Our target was a LexA family protein from Turicibacter sanguinis. The site was a patch of beta strands and neighboring loops, and the binder was a nanobody. Every structure and binding effect described here was computed, and none was measured.

The target sequence: MRTNDEIIDLIIKLKNDKNMSLSELARQTGIAKSALSRYFNKSRQFPLNKANDFAKVLNTTSEYILGFDNTNDSIAKEPTIFNAVSFPQQITVYGKVCAGNGIEAFEDPIDEITNPYHRIKGDMFALQVDGDSMNNVVRSGMYAIIQKQSLVKNGEIAVILIDNEVGMLKRFFQLDNSTVVLKPDSTNSEHKTMIFEGNDINRLKILGRYIGQVSPMENLL

The starting nanobody: DVQLVESGGGLVQPGGSLRLSCAASGFTFSDYLMGWFRQAPGKEREFIGTIYVKYDLTHYAVSEKGRFTISRDNSKNTLYLQMNSLRPEDTAVYYCARLEGFGLGVSVDYWGQGTLVTVSS

Backbone model:
């Protein structure tokens, strides 16, 4: 029998083998994208009673997903699936991240890309940048690669939720135990530094640290 | 090696002013959050204020607003504390510190040795 982490890793692999987006998997399984995102980032246990729903969509069996079946029930087609080739390090790009009911939700899956930072330890996600508040670092339309973590150092760029709303990229500064400053890094002076003091810092949640960017393929000529 | 060396302490009369200095070495001064603390006899060490050096972002404890000013000189890798309208209860050992912020809090990773300020007639 597989552990929760092994089940999730297998489901992600089977989804990627079918070139299926998270949004498409959500639609075909009938599971909310937000719930599916929580299973995939391992912040919520995989619901064992849903294994058959995933098996149907991924063209395999619930016994294989759960680790009871030694028969290799592949998929969809016959092929010629080549064995033992090195697995590409793929990462889902989302349009936004927010928090519904206190749980992070990755929404609007846009793309799957090879992760150029796959050798760095830790879970990662990607967001398409929308807007120019960080355009000295990353321009609108680029994919920001984010390492999941709840802590960042002063001067680093973080994905931050304010009041559990849509996540944004800002430079993060904690000036004392009750004062946080979020700075844009932009040629557009209309973006203002935000200051949170006292209990207002409880409105903030750090979702991860910006580590780099990738251009969408259609923008590369 | 990180070193923080305070200077400028001494005896001053009530109502007077004093400027403390903290010479920093062994790290890139502009990349860090720096702070001032003090410890009066028999009391716990008390936070005064911080500055993130690169962006000149300052914040002060409520009780010190208006009398104390933190500044820096990047060319000399030096942090300053200007103290005005001093009172006998400001008598303390004053410490420079380098801090790290890690999301929802800060901690001191290096302390200076301290400089004594005595406010007395």
């Amino acid at each position: 029998m597989r552990t929760n982490d092994e089940i999730i890793d297998l489901i992600i692999k089977l989804k990627n083998d079918k070139n299926m987006s998270l949004s498409e998997l959500a639609r075909q399984t009938g599971i909310a994208k937000s719930a599916l995102s929580r299973y995939f980032n391992k912040s919520r246990q995989f619901p064992l009673n849903k294994a058959n729903d995933f098996a149907k969509v991924l063209n395999t069996t619930s016994e294989y997903i759960l680790g009871f079946d030694n028969t290799n029930d592949s998929i969809a087609k016959e092929p010629t699936i080549f064995n033992a080739v090195s697995f590409p390090q793929q990462i889902t790009v989302y349009g936004k991240v927010c928090a519904g009911n206190g749980i992070e939700a990755f929404e609007d899956p846009i793309d799957e890309i090879t992760n150029p930072y796959h050798r760095i330890k830790g879970d990662m996600f990607a967001l398409q940048v929308d807007g120019d508040s960080m355009n000295n670092v990353v321009r609108s339309g680029m994919y920001a690669i984010i390492q999941k973590q709840s802590l960042v150092k002063n001067g680093e760029i973080a994905v931050i939720l304010i009041d559990n709303e849509v996540g944004m990229l800002k430079r993060f500064f904690q000036l004392d135990n009750s004062t946080v400053v979020l700075k844009p890094d932009s040629t557009n002076s209309e973006h203002k530094t935000m200051i949170f003091e006292g209990n207002d810092i409880n409105r903030l949640k750090i979702l991860g640290r910006y580590i780099g960017q990738v251009s969408p393929m259609e923008n590369l000529l | 090696d990180v070193q923080l060396v305070e200077s400028g302490g001494g005896l001053v009369q009530p109502g007077g002013s004093l400027r403390l200095s903290c010479a920093a070495s062994g790290f890139t001064f502009s990349d860090y959050l720096m702070g001032w603390f003090r410890q009066a006899p028999g009391k716990e060490r008390e936070f005064i204020g911080t500055i993130y050096v690169k962006y000149d972002l300052t914040h002060y404890a409520v009780s010190e607003k208006g009398r104390f000013t933190i500044s820096r000189d990047n060319s000399k890798n030096t942090l300053y504390l200007q103290m005005n309208s001093l009172r006998p209860e400001d008598t303390a050992v004053y410490y420079c510190a380098r801090l790290e912020g890690f999301g929802l809090g800060v901690s001191v990773d290096y302390w200076g040795q301290g400089t004594l300020v005595t406010v007395s007639s």

Numbering ran sequentially along each chain, without an antibody scheme. At the start, the binder's CDR2 loop lay against target F173 and L175, while its CDR3 backbone hydrogen-bonded to target Q174 and N177. Each round mutated the running best.

Round one paired G101L with G105S in CDR3. G101 had grazed target V152, K153 and N154, and the G105 backbone had hydrogen-bonded to target Q174. The result was a large predicted gain, and both mutations were kept. The pose shifted, with L101 resting on target Q174 and S105 just brushing target N177. The added packing may have helped, but neither mutation was tested alone.

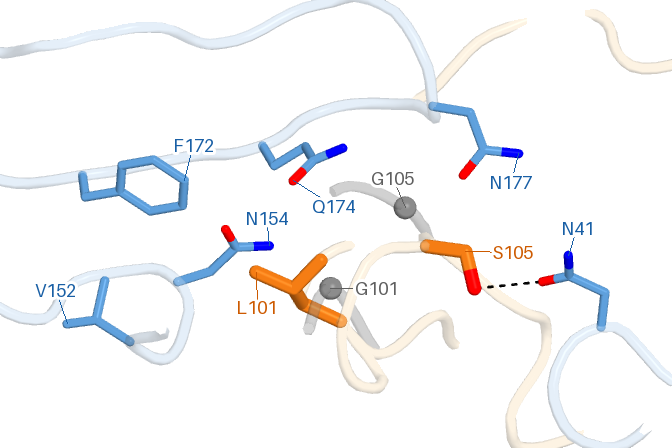
G101L and G105S near target N154, Q174 and N177, with old side chains gray, new ones orange and target residues blue. The close-ups each come from a single predicted structure, whose polar contacts are dashed; the text goes by what most predictions agree on, which may be fewer bonds.

Round two brought L101Y, G103D and D109Y. L101 had leaned on target Q174, G103 had skimmed target L151, and D109 had no stable partner. The set was expected to reduce affinity sharply and was dropped. The model could not place the binder reliably, so the cause was unclear, though burying a charge at 103 could have been costly.

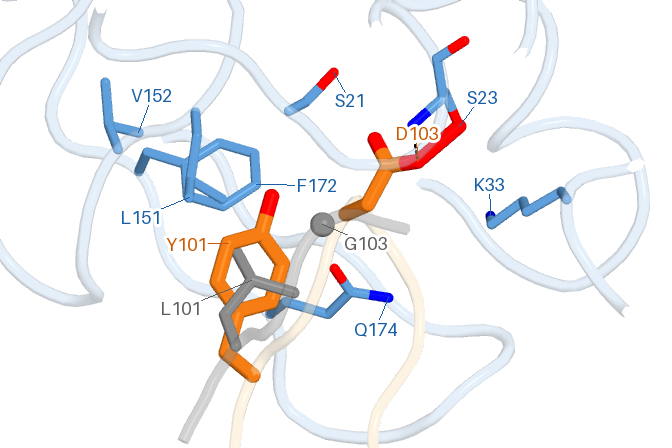
G103D and L101Y beside target L151, V152, F172 and Q174.

Round three combined Y52L and L57Y in CDR2 with V106T in CDR3. Y52 had touched target N154 and F173, L57 had shared that F173, and V106 had lain against target Q174 and D176. This was predicted to be very damaging, and the running best stood. No dependable pose emerged. Reshaping both partners of target F173 at once may have spoiled the fit.

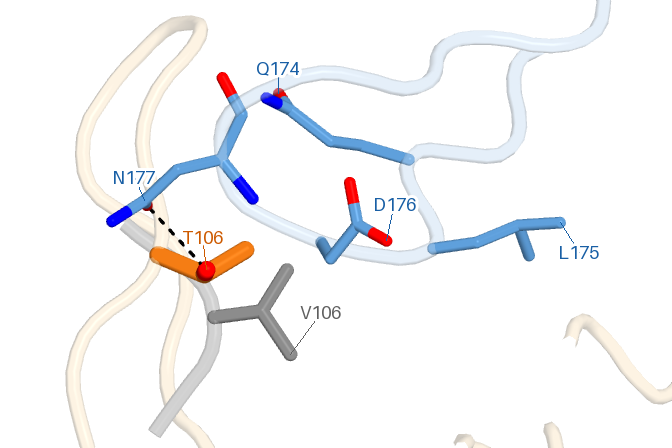
V106T with target Q174, L175, D176 and N177.

Round four made Y55W, L101G and G103W. In CDR2, Y55 had hydrogen-bonded to target R171 and contacted F173 and K183. L101 had met target Q174, and G103 had hardly reached target L151. Together these were predicted to strengthen binding, and the variant became the running best.

The pose shifted again. W103 settled among target F172, V180, I201, L204 and I206, while the backbones of G101 and W103 paired with those of target N154 and V152. W55 rested on target R171, F173 and K183, and binder F102 gained contact with target L151 and K153. Covering a hydrophobic pocket with a large ring probably helped, and glycine's flexibility may have let the backbones meet, though the credit belonged to the whole set.

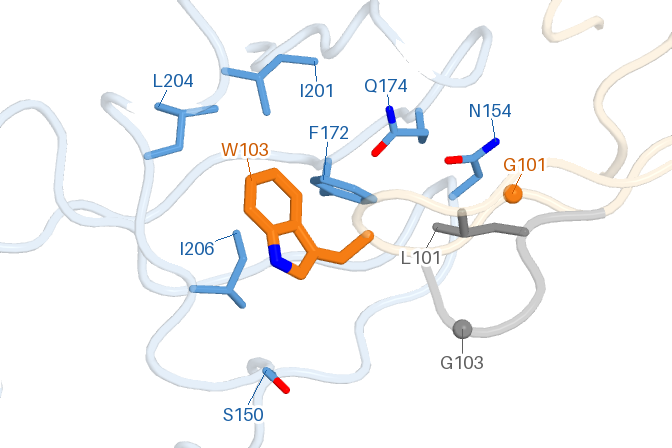
G103W and L101G among target N154, F172, Q174, I201, L204 and I206.

In round five came T50S, Y52N and S105L. T50 had hydrogen-bonded to the backbone of target L175, Y52 had covered target N154 and F173, and S105 had lightly touched target Q174 and N177. By the model, this variant was far less likely to bind, and it was set aside. It had no trustworthy pose, but losing the aromatic ring at 52 was a plausible cause.

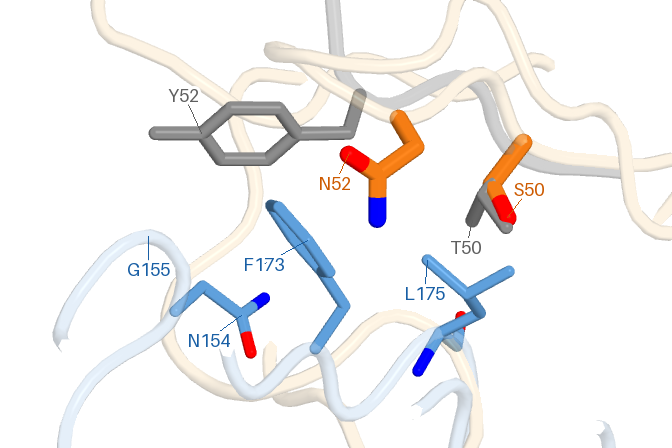
Y52N and T50S near target N154, F173 and L175.

Round six tried S30D in CDR1 and V53I in CDR2, where neither residue had steadily touched the target. The pair was predicted to be tolerated, with essentially no change, and was not carried forward. Both new side chains also stayed off the interface. Binder L57 picked up target V181 while binder H59 lost its packing against target D176, perhaps an even trade.

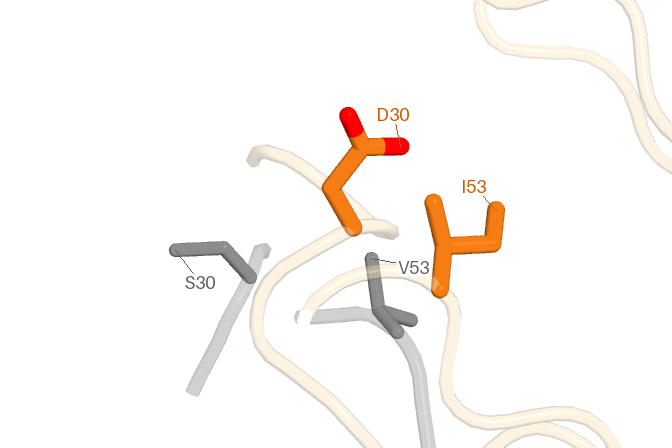
S30D and V53I, with no target residue close enough to draw.

Round seven joined Y52N to W103M. Y52 had sat against target N154 and F173, and W103 had occupied the hydrophobic pocket. A large predicted loss left the running best in place. The binder's position was uncertain, but both mutations removed broad aromatic surfaces that smaller side chains probably could not replace.

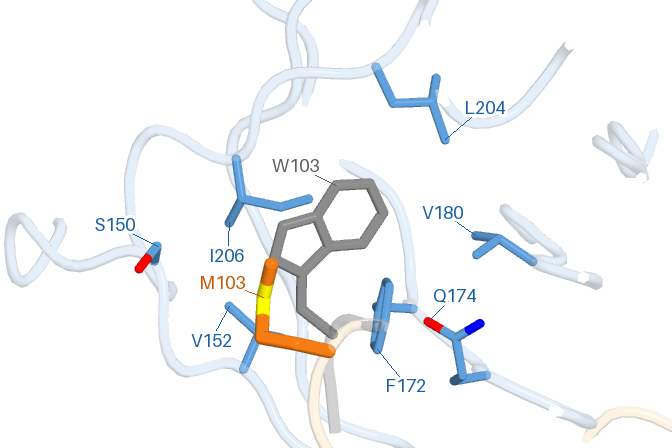
W103M amid target F172, V180, L204 and I206.

Round eight introduced Y52T and S105T. The tyrosine had spanned target N154 and F173, and the serine had brushed target Q174 and N177. These were predicted to weaken binding greatly, and neither was kept. No reliable complex was available to inspect, though threonine was presumably too short to stand in for the ring.

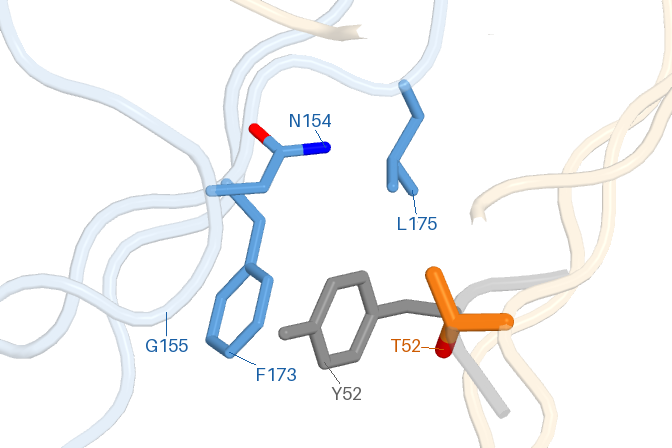
Y52T beside target N154, F173 and L175.

Round nine paired F29I in CDR1 with V53I, at two positions without lasting target contacts. The pair was expected to enhance affinity and joined the running best. Neither isoleucine engaged the target. Binder L57 gained target V181 and K183, while binder H59 stopped packing against target D176. Much of that had also happened in round six, so the contacts did not really explain the result. The comparison hinted at an indirect effect of F29I without isolating it.

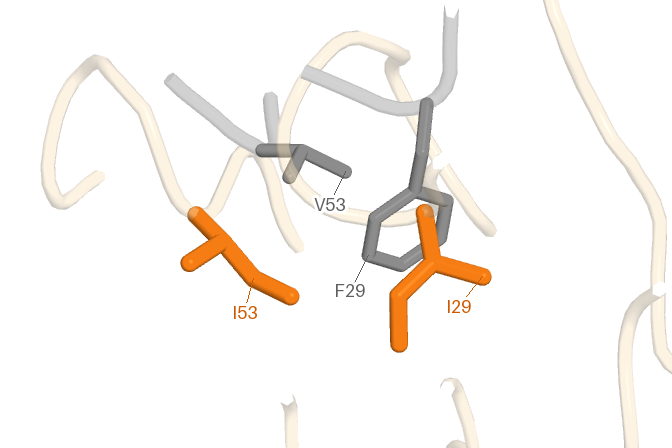
F29I and V53I, with no target residue near enough to show.

Round ten made L33Y, T50S and Y52D. L33, in CDR1, had rested on target L175, T50 had bonded to that residue's backbone, and Y52 had met target N154 and F173. Predicted affinity fell steeply, and the variant was discarded. The model found no convincing arrangement. Crowding at 33, or a charge replacing the ring at 52, could have been responsible.

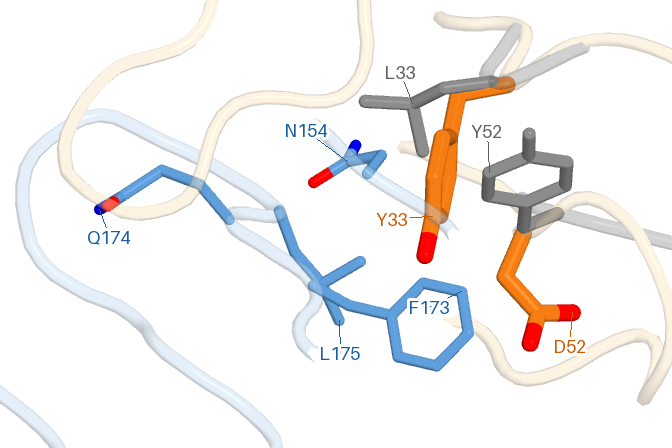
L33Y and Y52D near target N154, F173, Q174 and L175.

Round eleven tested L33V, G101T and S105G. L33 had contacted target L175, G101 had paired with the backbone of target N154, and S105 had grazed target Q174 and N177. The combination was predicted to be severely damaging, so the running best stayed. With no settled pose, the reasons were guesses: valine may have fallen short of its partner, or branched threonine may have strained the loop.

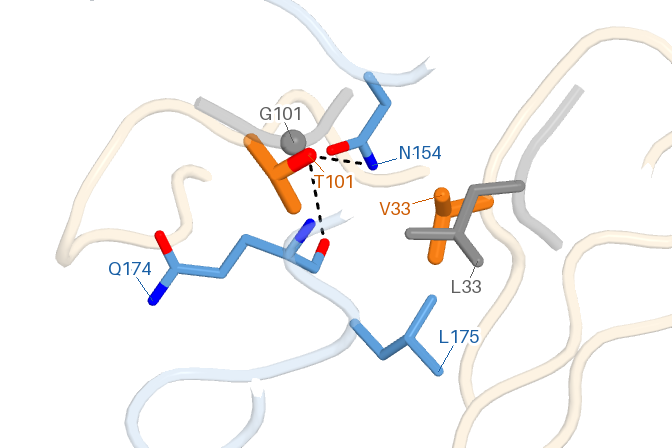
G101T and L33V with target N154, Q174 and L175.

Round twelve consisted of F102G and W103G. F102 had lain along target K153, and W103 had filled the pocket. This variant was much less likely to bind, by the model, and was not retained. G102 made only glancing contacts, while G103 kept the backbone bond to target V152 but left the pocket empty. That bond apparently could not make up for the missing rings.

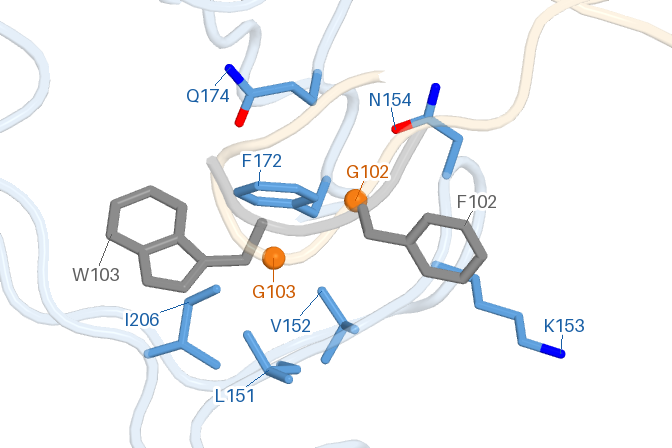
W103G and F102G near target V152, K153, F172 and I206.

Round thirteen applied W55V and W103F. By then W55 touched target R171 and F173, while W103 contacted all five pocket residues. The pair was expected to reduce affinity substantially, and both tryptophans stayed. V55 met target F173 and K183 but not R171. F103 kept the backbone bond and most of the pocket, missing only target I201. Tryptophan's longer reach seemed to matter at one or both positions.

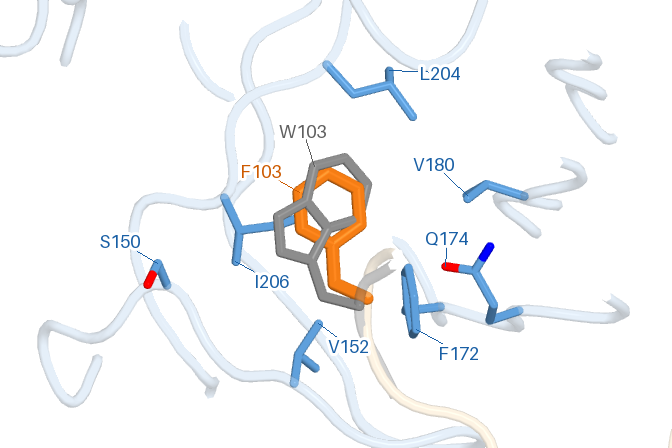
W103F among target V152, F172, V180, L204 and I206.

Round fourteen combined L57E with G101Y. L57 had nestled against target F173, L175, V181 and K183, and G101 had bonded to the backbone of target N154. The outcome was a heavy predicted loss, with the running best unchanged. No credible pose resulted. A charge on that largely nonpolar patch, or a bulky ring at 101, may have disrupted the interface.

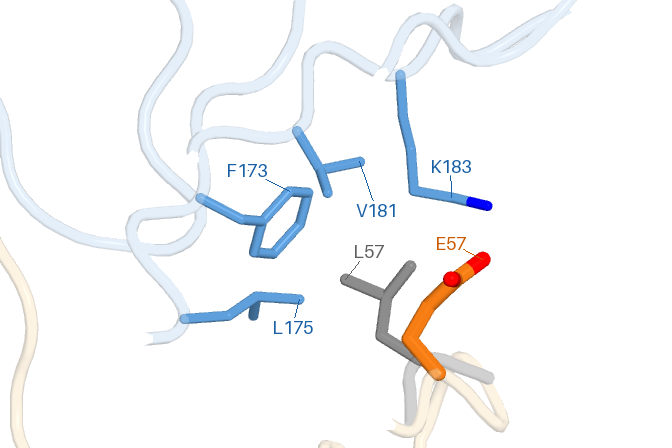
L57E beside target F173, L175, V181 and K183.

The overall best was therefore the design from round nine, carrying F29I, V53I, Y55W, G103W and G105S. Its interface was modelled with confidence, and it was predicted to bind far better than the start.

Its sequence: DVQLVESGGGLVQPGGSLRLSCAASGFTISDYLMGWFRQAPGKEREFIGTIYIKWDLTHYAVSEKGRFTISRDNSKNTLYLQMNSLRPEDTAVYYCARLEGFWLSVSVDYWGQGTLVTVSS

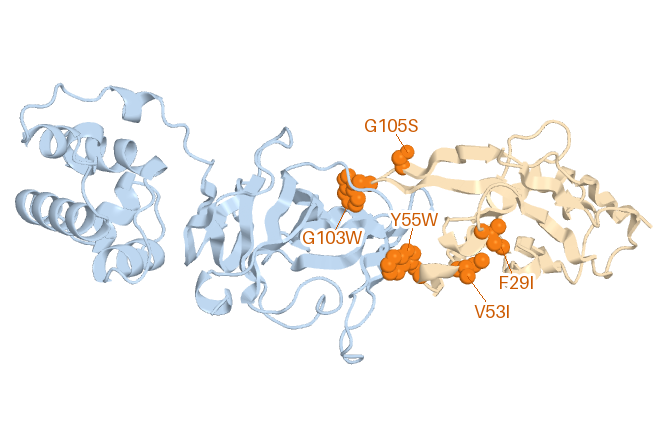
The whole final complex, with the target pale blue, the binder pale orange and side chains that differ from the start as orange spheres.

So what did this target want? In CDR3, the predictions favored tryptophan at 103 for the pocket formed by target F172, V180, I201, L204 and I206. Alongside it they favored glycine at 101 for backbone pairing, phenylalanine at 102 against target K153, and a small serine at 105, with L104 and V106 holding backbone bonds to target Q174 and N177. In CDR2, they favored surrounding target F173 with aromatics at 52 and 55 and leucine at 57. Binder L33, F47, T50 and H59 supplied packing and hydrogen bonds around target L175 and D176.

The things to avoid, always seen in combination with other mutations, were replacing Y52, shrinking the tryptophans, and putting charge against the nonpolar patches. Overall, the predictions favored broad aromatic packing supported by backbone hydrogen bonds.